Designing a minibinder against regulatory protein RecX

The target is regulatory protein RecX from an Anaerolineae bacterium.

Target sequence: MTGTVTALKFQRRNRQRVSVYLDGAYAFGLPDTVAAQLRIGQTLTDGELAELKEQDNLERAYQRTLVLLSHRARSVMEIHRYLERLEVTQEAIAIIVERLTGYGYLDDLKFAQAWVSDRERFRPRSPAALRNELREKGISQEIIAQVLSEIDQDASAQHAAEAYARRLQHLDERSFRQKLGNHLLRRGFAHSVVWKVVDQMWQQQQDDNPQEEFNSWQ

Starting binder sequence: MKTLEELLKEAKEKYPDNPVAAAVFVLKQVANGFGDPEIIAEVIRRRFPDPEVDKKVEEYLKEAREQ

Predicted structure:
């Protein structure tokens, strides 16, 4: 089967798309850059028609991924799964992912860094919890290790400690250190970070109440 | 041989800060029956917006219509 291109018309609602007319009748739409390569009077075989439709399908899927990415960063696995749900072929998915990566729109390292930063602002997570979350998003072990090594664990542990330490203001030094330290260890912070933060919180409490030792003897 | 999108990408890479040079590069490649000249012209005009590009595109369209 063949068809002859009889008209090429920009679409009114999206002038980046062109309506293709074959044998006097509307046949399908194409991106303007693809339609630009057609000529009025050109005869298209069934194979050429199928190829043009696949190019259009690919471009439409690509544009949909740009919409997803405009809302937040996405991992490569998230985009891959999205395109699979749209029934995009594996060949087209590979092309789209390579294109998005080449333009810098997909970057699993940047995704993982943004994920961790968002979690740390108002809802700190232990390194173990962050590792599991990132693994579920398809982030490689190498990137997970890098991002976790970049976490300011001191700041995260201090944030977690500040809320809990208010319950411990009446305790002596030994009890304060044990309870706060165990709390932070249960949340997955490393020992070196925990003891540093515990020392800082105890010293901060003493600086705020320099005569507490004198007042507590009674 | 090359698609219009490939030519546009190549032009942007070669002339990242010179839309007139980029547009002229593409127009030279699409001369002599590459495809539909009205659609080609509009794509170039949108991709490389510049008053001088508009002039080059009009010259291209004039030549295409005379053939």
């Amino acid at each position: 089967m063949t068809g002859t291109v009889t008209a090429l018309k920009f679409q009114r609602r999206n002038r980046q798309r062109v309506s293709v007319y074959l044998d006097g009748a509307y046949a399908f739409g194409l991106p303007d850059t693809v339609a630009a390569q057609l000529r009025i009077g050109q005869t298209l075989t069934d194979g050429e028609l199928a190829e043009l439709k696949e190019q259009d399908n690919l471009e439409r899927a690509y544009q949909r991924t740009l919409v997803l990415l405009s809302h937040r960063a996405r991992s490569v696995m998230e985009i891959h799964r999205y395109l699979e749900r749209l029934e995009v072929t594996q060949e087209a998915i590979a092309i789209i992912v390579e294109r998005l990566t080449g333009y810098g729109y997909l970057d699993d390292l940047k995704f993982a860094q943004a994920w961790v930063s968002d979690r740390e602002r108002f809802r700190p997570r232990s390194p173990a919890a962050l590792r599991n979350e990132l693994r579920e998003k398809g982030i490689s072990q190498e990137i997970i290790a890098q991002v976790l090594s970049e976490i300011d664990q001191d700041a995260s542990a201090q944030h977690a400690a500040e809320a809990y330490a208010r319950r411990l203001q009446h305790l002596d030094e030994r009890s304060f250190r044990q309870k706060l330290g165990n709390h932070l260890l249960r949340r997955g912070f490393a020992h070196s970070v925990v003891w540093k933060v515990v020392d800082q919180m105890w010293q901060q409490q003493q600086d705020d109440n320099p005569q507490e030792e004198f007042n507590s003897w009674q | 041989m090359k698609t219009l999108e490939e030519l546009l990408k190549e032009a942007k890479e070669k002339y990242p800060d010179n839309p007139v040079a980029a547009a002229v590069f593409v127009l030279k490649q699409v001369a002599n029956g590459f495809g539909d000249p009205e659609i080609i012209a509009e794509v170039i005009r949108r991709r490389f917006p510049d008053p001088e590009v508009d002039k080059k595109v009009e010259e291209y369209l004039k030549e295409a219509r005379e053939q």

All structures and binding outcomes described here are computed predictions, not measurements.

1. How does the starting binder fare with glutamine in place of Leu4 and methionine in place of Phe34? Result: The candidate ranks far lower. Both original residues meet the target's Gln37, Leu4 in helix 1 through a backbone hydrogen bond and Phe34 by packing from a loop. The mutant cannot be placed reliably on the target, and neither mutation can be blamed alone.

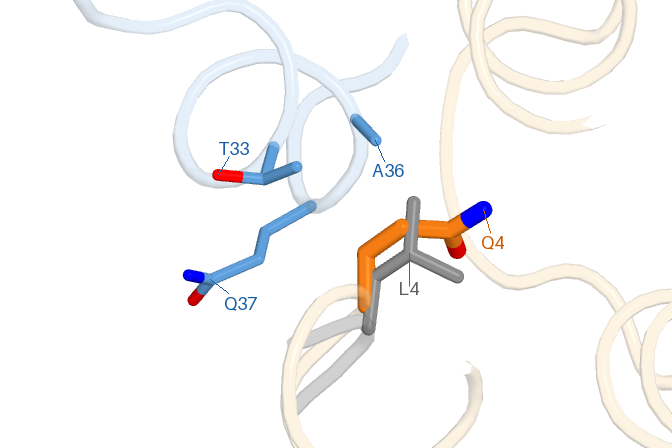
Glutamine (orange) in place of Leu4 (gray), with target residues Thr33, Ala36 and Gln37 (blue). Only one of the repeated predictions is pictured each time, with dashes for its possible hydrogen bonds; the description keeps to bonds found in a majority of the models.

2. What happens with histidine in place of the binder's Phe34 and phenylalanine in place of its Glu42? Result: The modelled interface deteriorates. His34 only grazes the target's Ala36, Gln37 and Arg39, suggesting that the smaller, more polar ring packs less well. In helix 3, Phe42 keeps the contact with target Phe10 and adds one with Arg15, but the binder loses the hydrogen bonds from its Leu4 to target Gln37 and from its Arg46 to the Arg15 backbone.

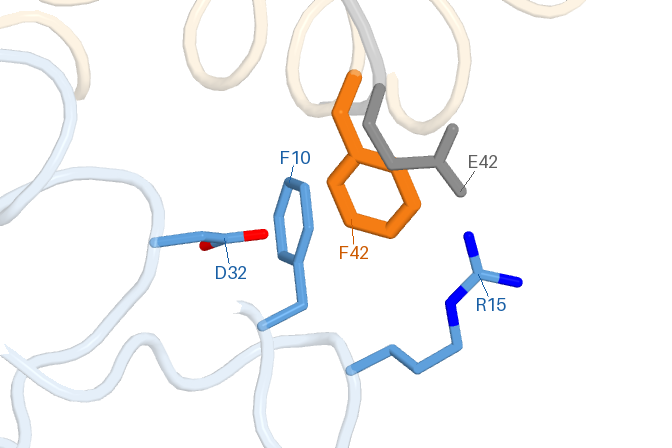
Phenylalanine in place of Glu42, with target residues Phe10, Arg15 and Asp32.

3. What if the binder has valine in place of both Glu5 and Phe34? Result: These mutations are expected to reduce affinity sharply. Glu5, in helix 1, originally just brushes the target's Thr33 and Arg99, and the mutant has no dependable binding position. Valine may be too short to replace the ring against target Gln37, though it also suits a helix less well than glutamate does.

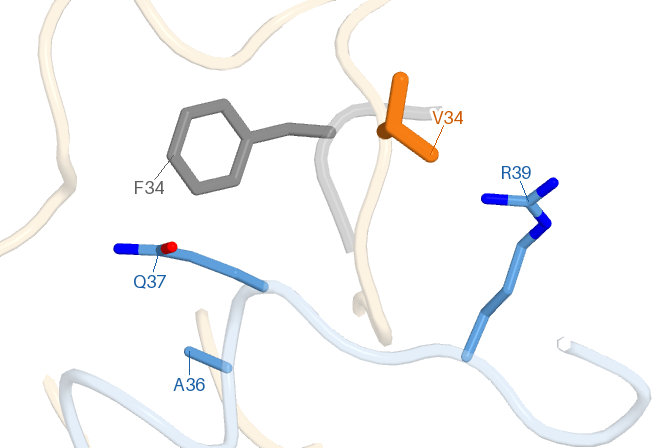
Valine in place of Phe34, with target residues Ala36, Gln37 and Arg39.

4. How does binder helix 3 respond to lysine in place of Val43 and glutamate in place of Arg46? Result: This candidate ranks much lower. In the starting design, Val43 rests against target Asp32, while Arg46 forms a salt bridge with that aspartate, hydrogen-bonds to the backbone of target Arg15 and lies along Gln16. No trustworthy complex emerges for the mutant, plausibly because glutamate turns attraction to Asp32 into repulsion, although the long lysine may also fit poorly.

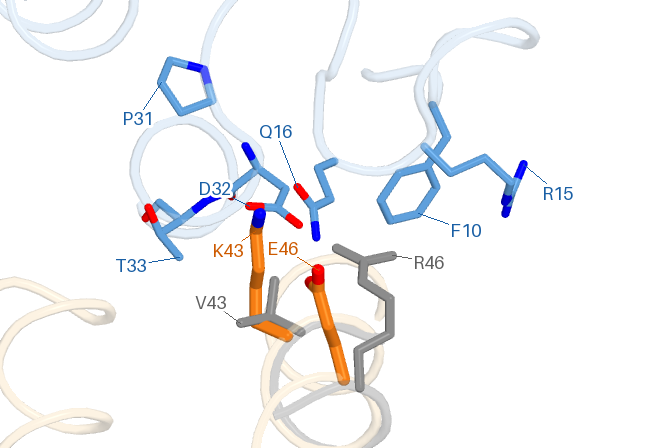
Glutamate in place of Arg46 and lysine in place of Val43, laid onto the earlier pose, with target residues including Arg15, Gln16 and Asp32.

5. What comes of leucine in place of the binder's Gly35 and glutamine in place of its Arg46? Result: Predicted affinity falls steeply. Gly35 originally skims target residues Ala36 to Arg39, and the mutant's placement is uncertain. Neutral glutamine cannot keep the salt bridge to target Asp32, and leucine may crowd the loop, so either could be responsible.

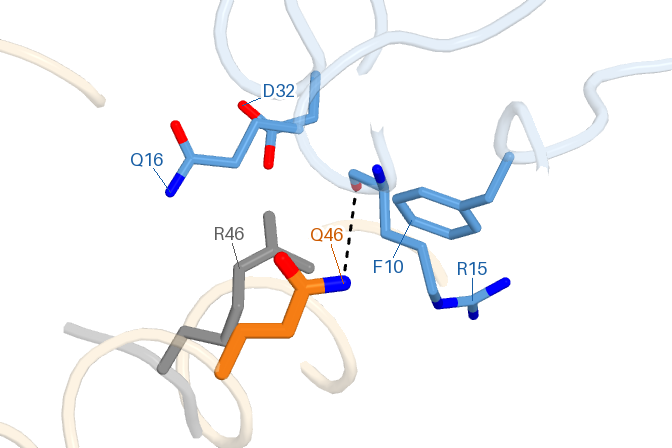
Glutamine in place of Arg46, with target residues Phe10, Arg15, Gln16 and Asp32.

6. What does phenylalanine in place of Lys12 do in binder helix 1? Result: The ranking is essentially unchanged, and the mutation is not kept. Neither side chain holds a steady contact with the target. The binder's Lys9 newly leans on target Tyr103, without evident benefit.

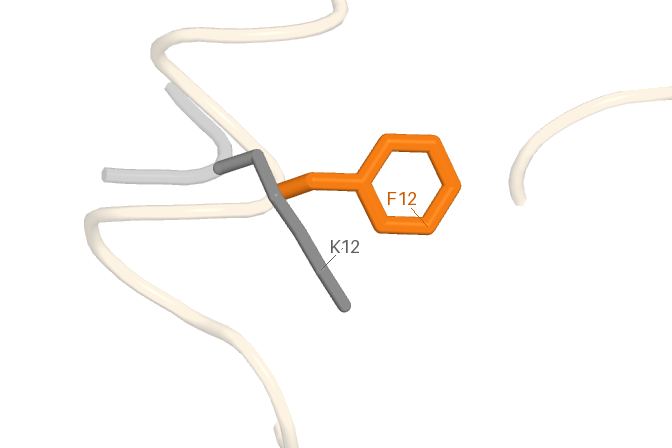
Phenylalanine in place of Lys12, with no target residue close enough to draw.

7. How does the binder's loop take leucine in place of Phe34 and isoleucine in place of Gly35? Result: The candidate ranks far below the best design so far. The original pair lies beside target Gln37, but the new contacts are too uncertain to read. Losing the ring may matter, as may losing glycine, which allows backbone shapes that isoleucine resists.

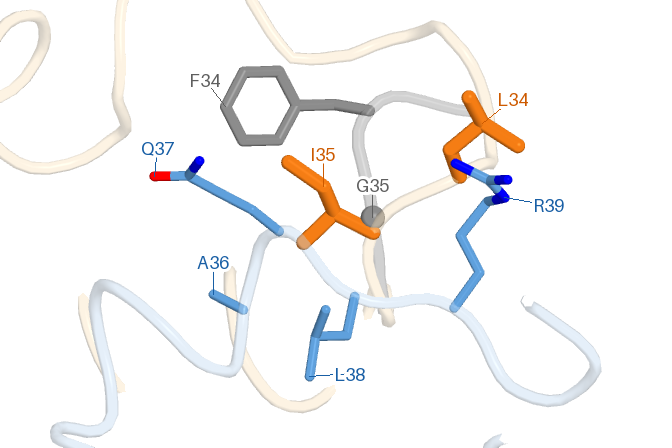
Leucine in place of Phe34 and isoleucine in place of Gly35, laid onto the earlier pose, with target residues Ala36 to Arg39.

8. What about leucine in place of Phe34 together with tyrosine in place of Asp36, in the same binder loop? Result: A large reduction in affinity is expected. Asp36 sits against target Leu8 and makes backbone-to-backbone hydrogen bonds with target Ala36 and Leu38, whereas the mutant finds no clear binding position. Bulky tyrosine could disturb that close pairing, but its effect cannot be separated from that of Leu34.

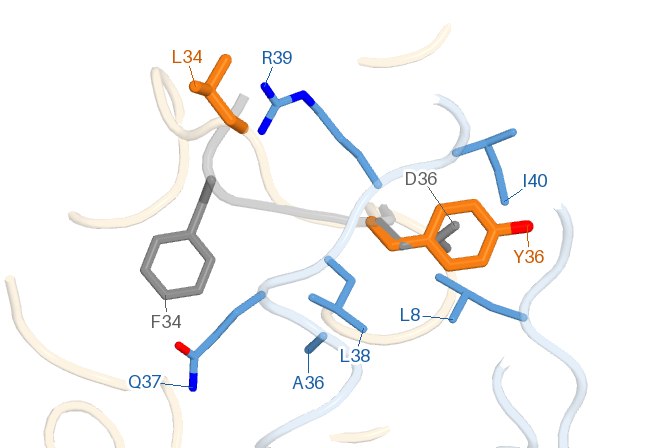
Tyrosine in place of Asp36 and leucine in place of Phe34, with target residues Leu8 and Ala36 to Ile40.

9. What follows from aspartate in place of the binder's Gly35 and leucine in place of its Ile40? Result: The modelled interface deteriorates severely. Both original residues lie by target Ala36, with Ile40 packing against it from helix 3, and the mutant yields no reliable complex. Leucine, isoleucine and aspartate at position 35 all accompany large losses, suggesting a need for glycine, though each comes with a second mutation.

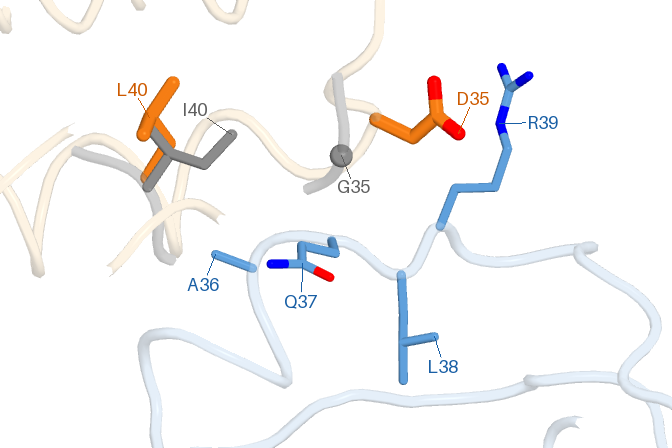
Aspartate in place of Gly35 and leucine in place of Ile40, with target residues Ala36 to Arg39.

10. What is the effect of leucine in place of Ala23, in binder helix 2? Result: The candidate ranks far lower. Ala23 has no steady contact with the target and the mutant cannot be positioned with confidence, so contacts do not explain the loss. A larger side chain may disrupt the packing between the binder's own helices.

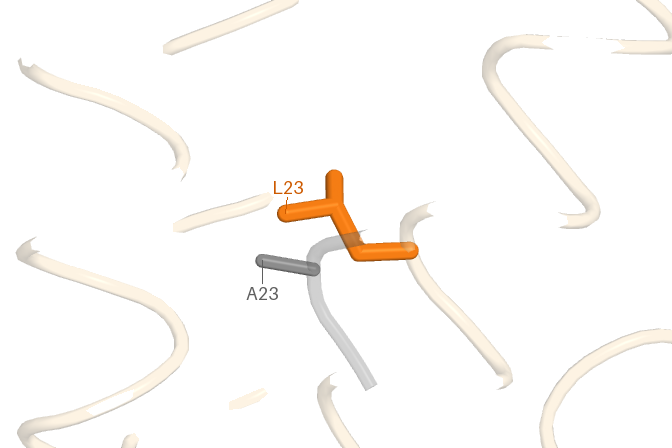
Leucine in place of Ala23, with no target residue close enough to draw.

11. How does the binder fare with phenylalanine in place of Lys12 and tyrosine in place of Phe34? Result: It ranks higher and becomes the best design so far. Tyr34 keeps the contact with target Gln37 and adds Ala36, while Phe12, unlike lysine, settles against target Gly102 and Tyr103. The binder's Met1 and Leu4 gain packing with target Gln37 and Ala36 respectively, and its Lys9 gains a backbone hydrogen bond to Tyr103. Its Leu4 loses the hydrogen bond to Gln37, and its Ile40 leaves Ala36. Since Phe12 alone makes little difference in candidate 6, the gain probably depends on Tyr34, alone or together with Phe12.

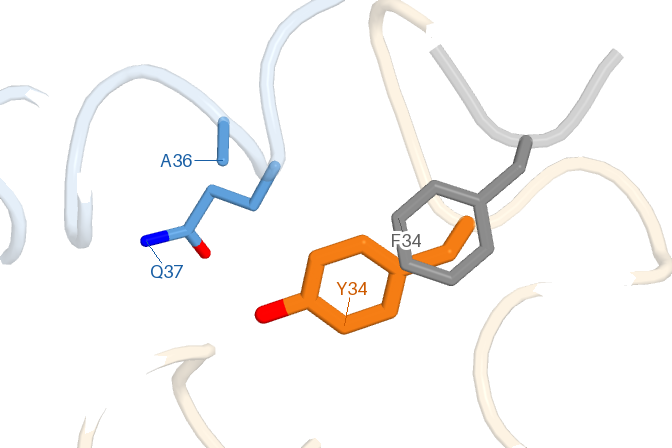
Tyrosine in place of Phe34, with target residues Ala36 and Gln37.

12. Building on that binder, what do asparagine in place of Asp36 and threonine in place of Val43 do? Result: Predicted affinity stays about level, so candidate 11 remains the best design so far. Asn36 preserves the contact with target Leu8 and the backbone bonds to target Ala36 and Leu38. The hydroxyl-bearing Thr43 adds a hydrogen bond to target Asp32, and binder Ile40 returns to Ala36, yet these extra contacts bring no net gain.

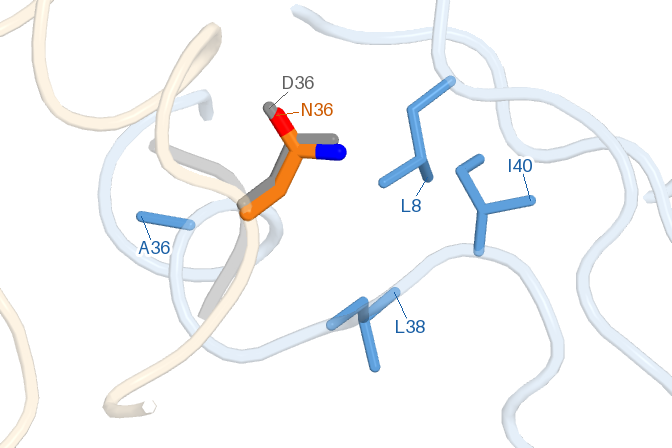
Asparagine in place of Asp36, with target residues Leu8, Ala36, Leu38 and Ile40.

13. What if asparagine in place of the binder's Asp36 comes instead with glutamine in place of its Ala22? Result: The candidate ranks higher, and both mutations are carried forward. Asn36 again keeps aspartate's contacts, position 22 in helix 2 has no steady target contact before or after, and binder Glu5 loses a hydrogen bond to target Tyr103. The contacts do not account for the gain, and neither mutation is tested alone.

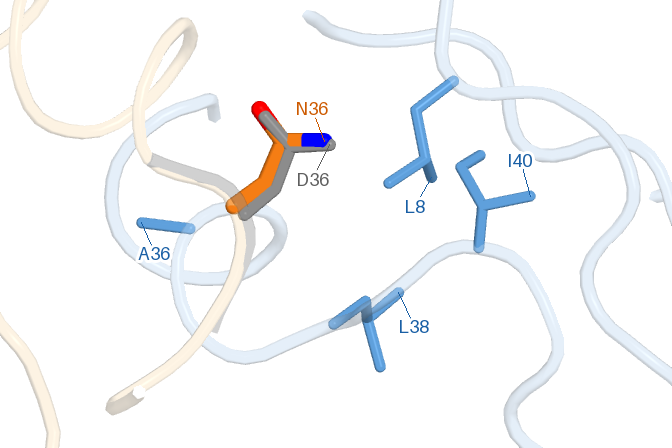
Asparagine in place of Asp36, beside the target's Leu8, Ala36, Leu38 and Ile40.

14. What does leucine in place of Lys9 do in binder helix 1? Result: The mutation is expected to enhance affinity and joins the best design so far. Lys9 lies against target Arg99 and Tyr103. Leu9 keeps both, adds target Gly102 and makes a backbone hydrogen bond to Tyr103, while binder Phe12 regains contact with Gly102. A compact hydrophobic side chain probably suits the tyrosine ring and its surroundings better than charged, flexible lysine does.

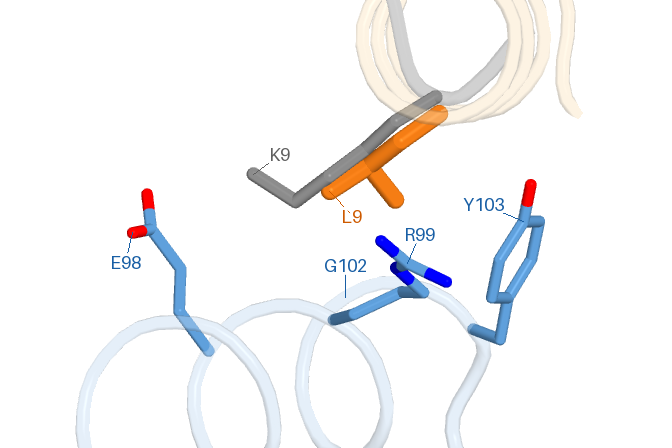
Leucine in place of Lys9, with target residues Glu98, Arg99, Gly102 and Tyr103.

15. How does the same helix respond to glutamate in place of Leu9 and arginine in place of Phe12? Result: The modelled interface deteriorates, and neither mutation is kept. Both new residues touch target Tyr103, and Arg12 hydrogen-bonds to it, but their packing with target Arg99 and Gly102 is gone. Elsewhere, binder Leu4 gains a backbone bond to target Thr33 and contact with Ala36, binder Val43 leaves Thr33, and binder Glu5 is no longer near the like charge of target Glu59. The lost hydrophobic packing seems to outweigh the gains.

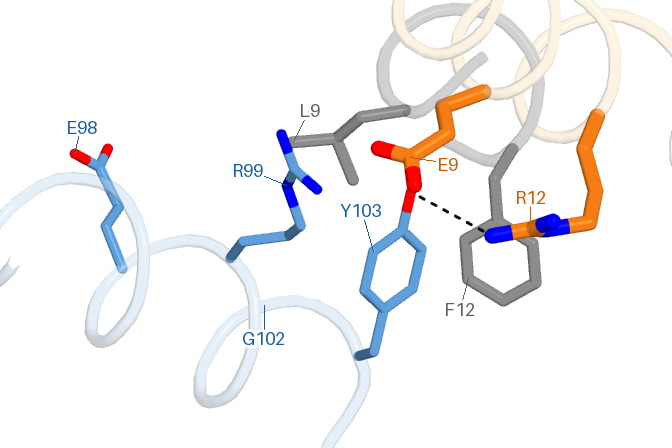
Glutamate in place of Leu9 and arginine in place of Phe12, with target residues Glu98, Arg99, Gly102 and Tyr103.

The best design overall is candidate 14, which differs from the start by Leu9, Phe12, Gln22, Tyr34 and Asn36. It ranks far higher than the starting binder, and its interface is predicted with confidence.

Final binder sequence: MKTLEELLLEAFEKYPDNPVAQAVFVLKQVANGYGNPEIIAEVIRRRFPDPEVDKKVEEYLKEAREQ

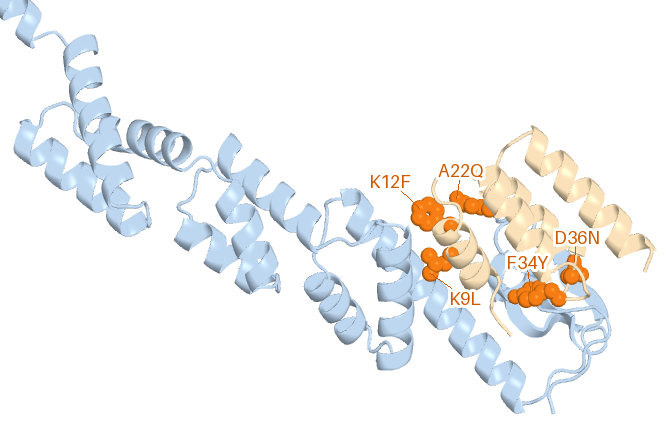
The final complex, with the target pale blue, the binder pale orange and the side chains that differ from the start as orange spheres.

What does RecX want from a binder? In helix 1, the predictions favor hydrophobic side chains, leucine at position 9 and phenylalanine at 12, covering the target's Arg99, Gly102 and Tyr103 between them. The evidence is most direct for leucine. In the loop, they favor tyrosine at 34 against target Ala36 and Gln37, glycine at 35, and asparagine or aspartate at 36, whose backbone pairs with target Ala36 and Leu38.

In helix 3, the favored design keeps Ile39, never varied here, against a largely hydrophobic target patch that includes Leu8, Phe10, Val18 and Ala36. It also has Glu42 beside target Phe10, a small side chain at 43, and a positively charged Arg46 to pair with target Asp32.

The predictions argue against a charged pair at binder positions 9 and 12, a nonaromatic residue at 34, replacing Gly35, a bulky ring at 36 and removing the positive charge at 46, although each of these warnings rests on paired mutations. Leucine in place of Ala23 is strongly disfavored on its own, so that position is probably best kept small even though it makes no steady contact with the target.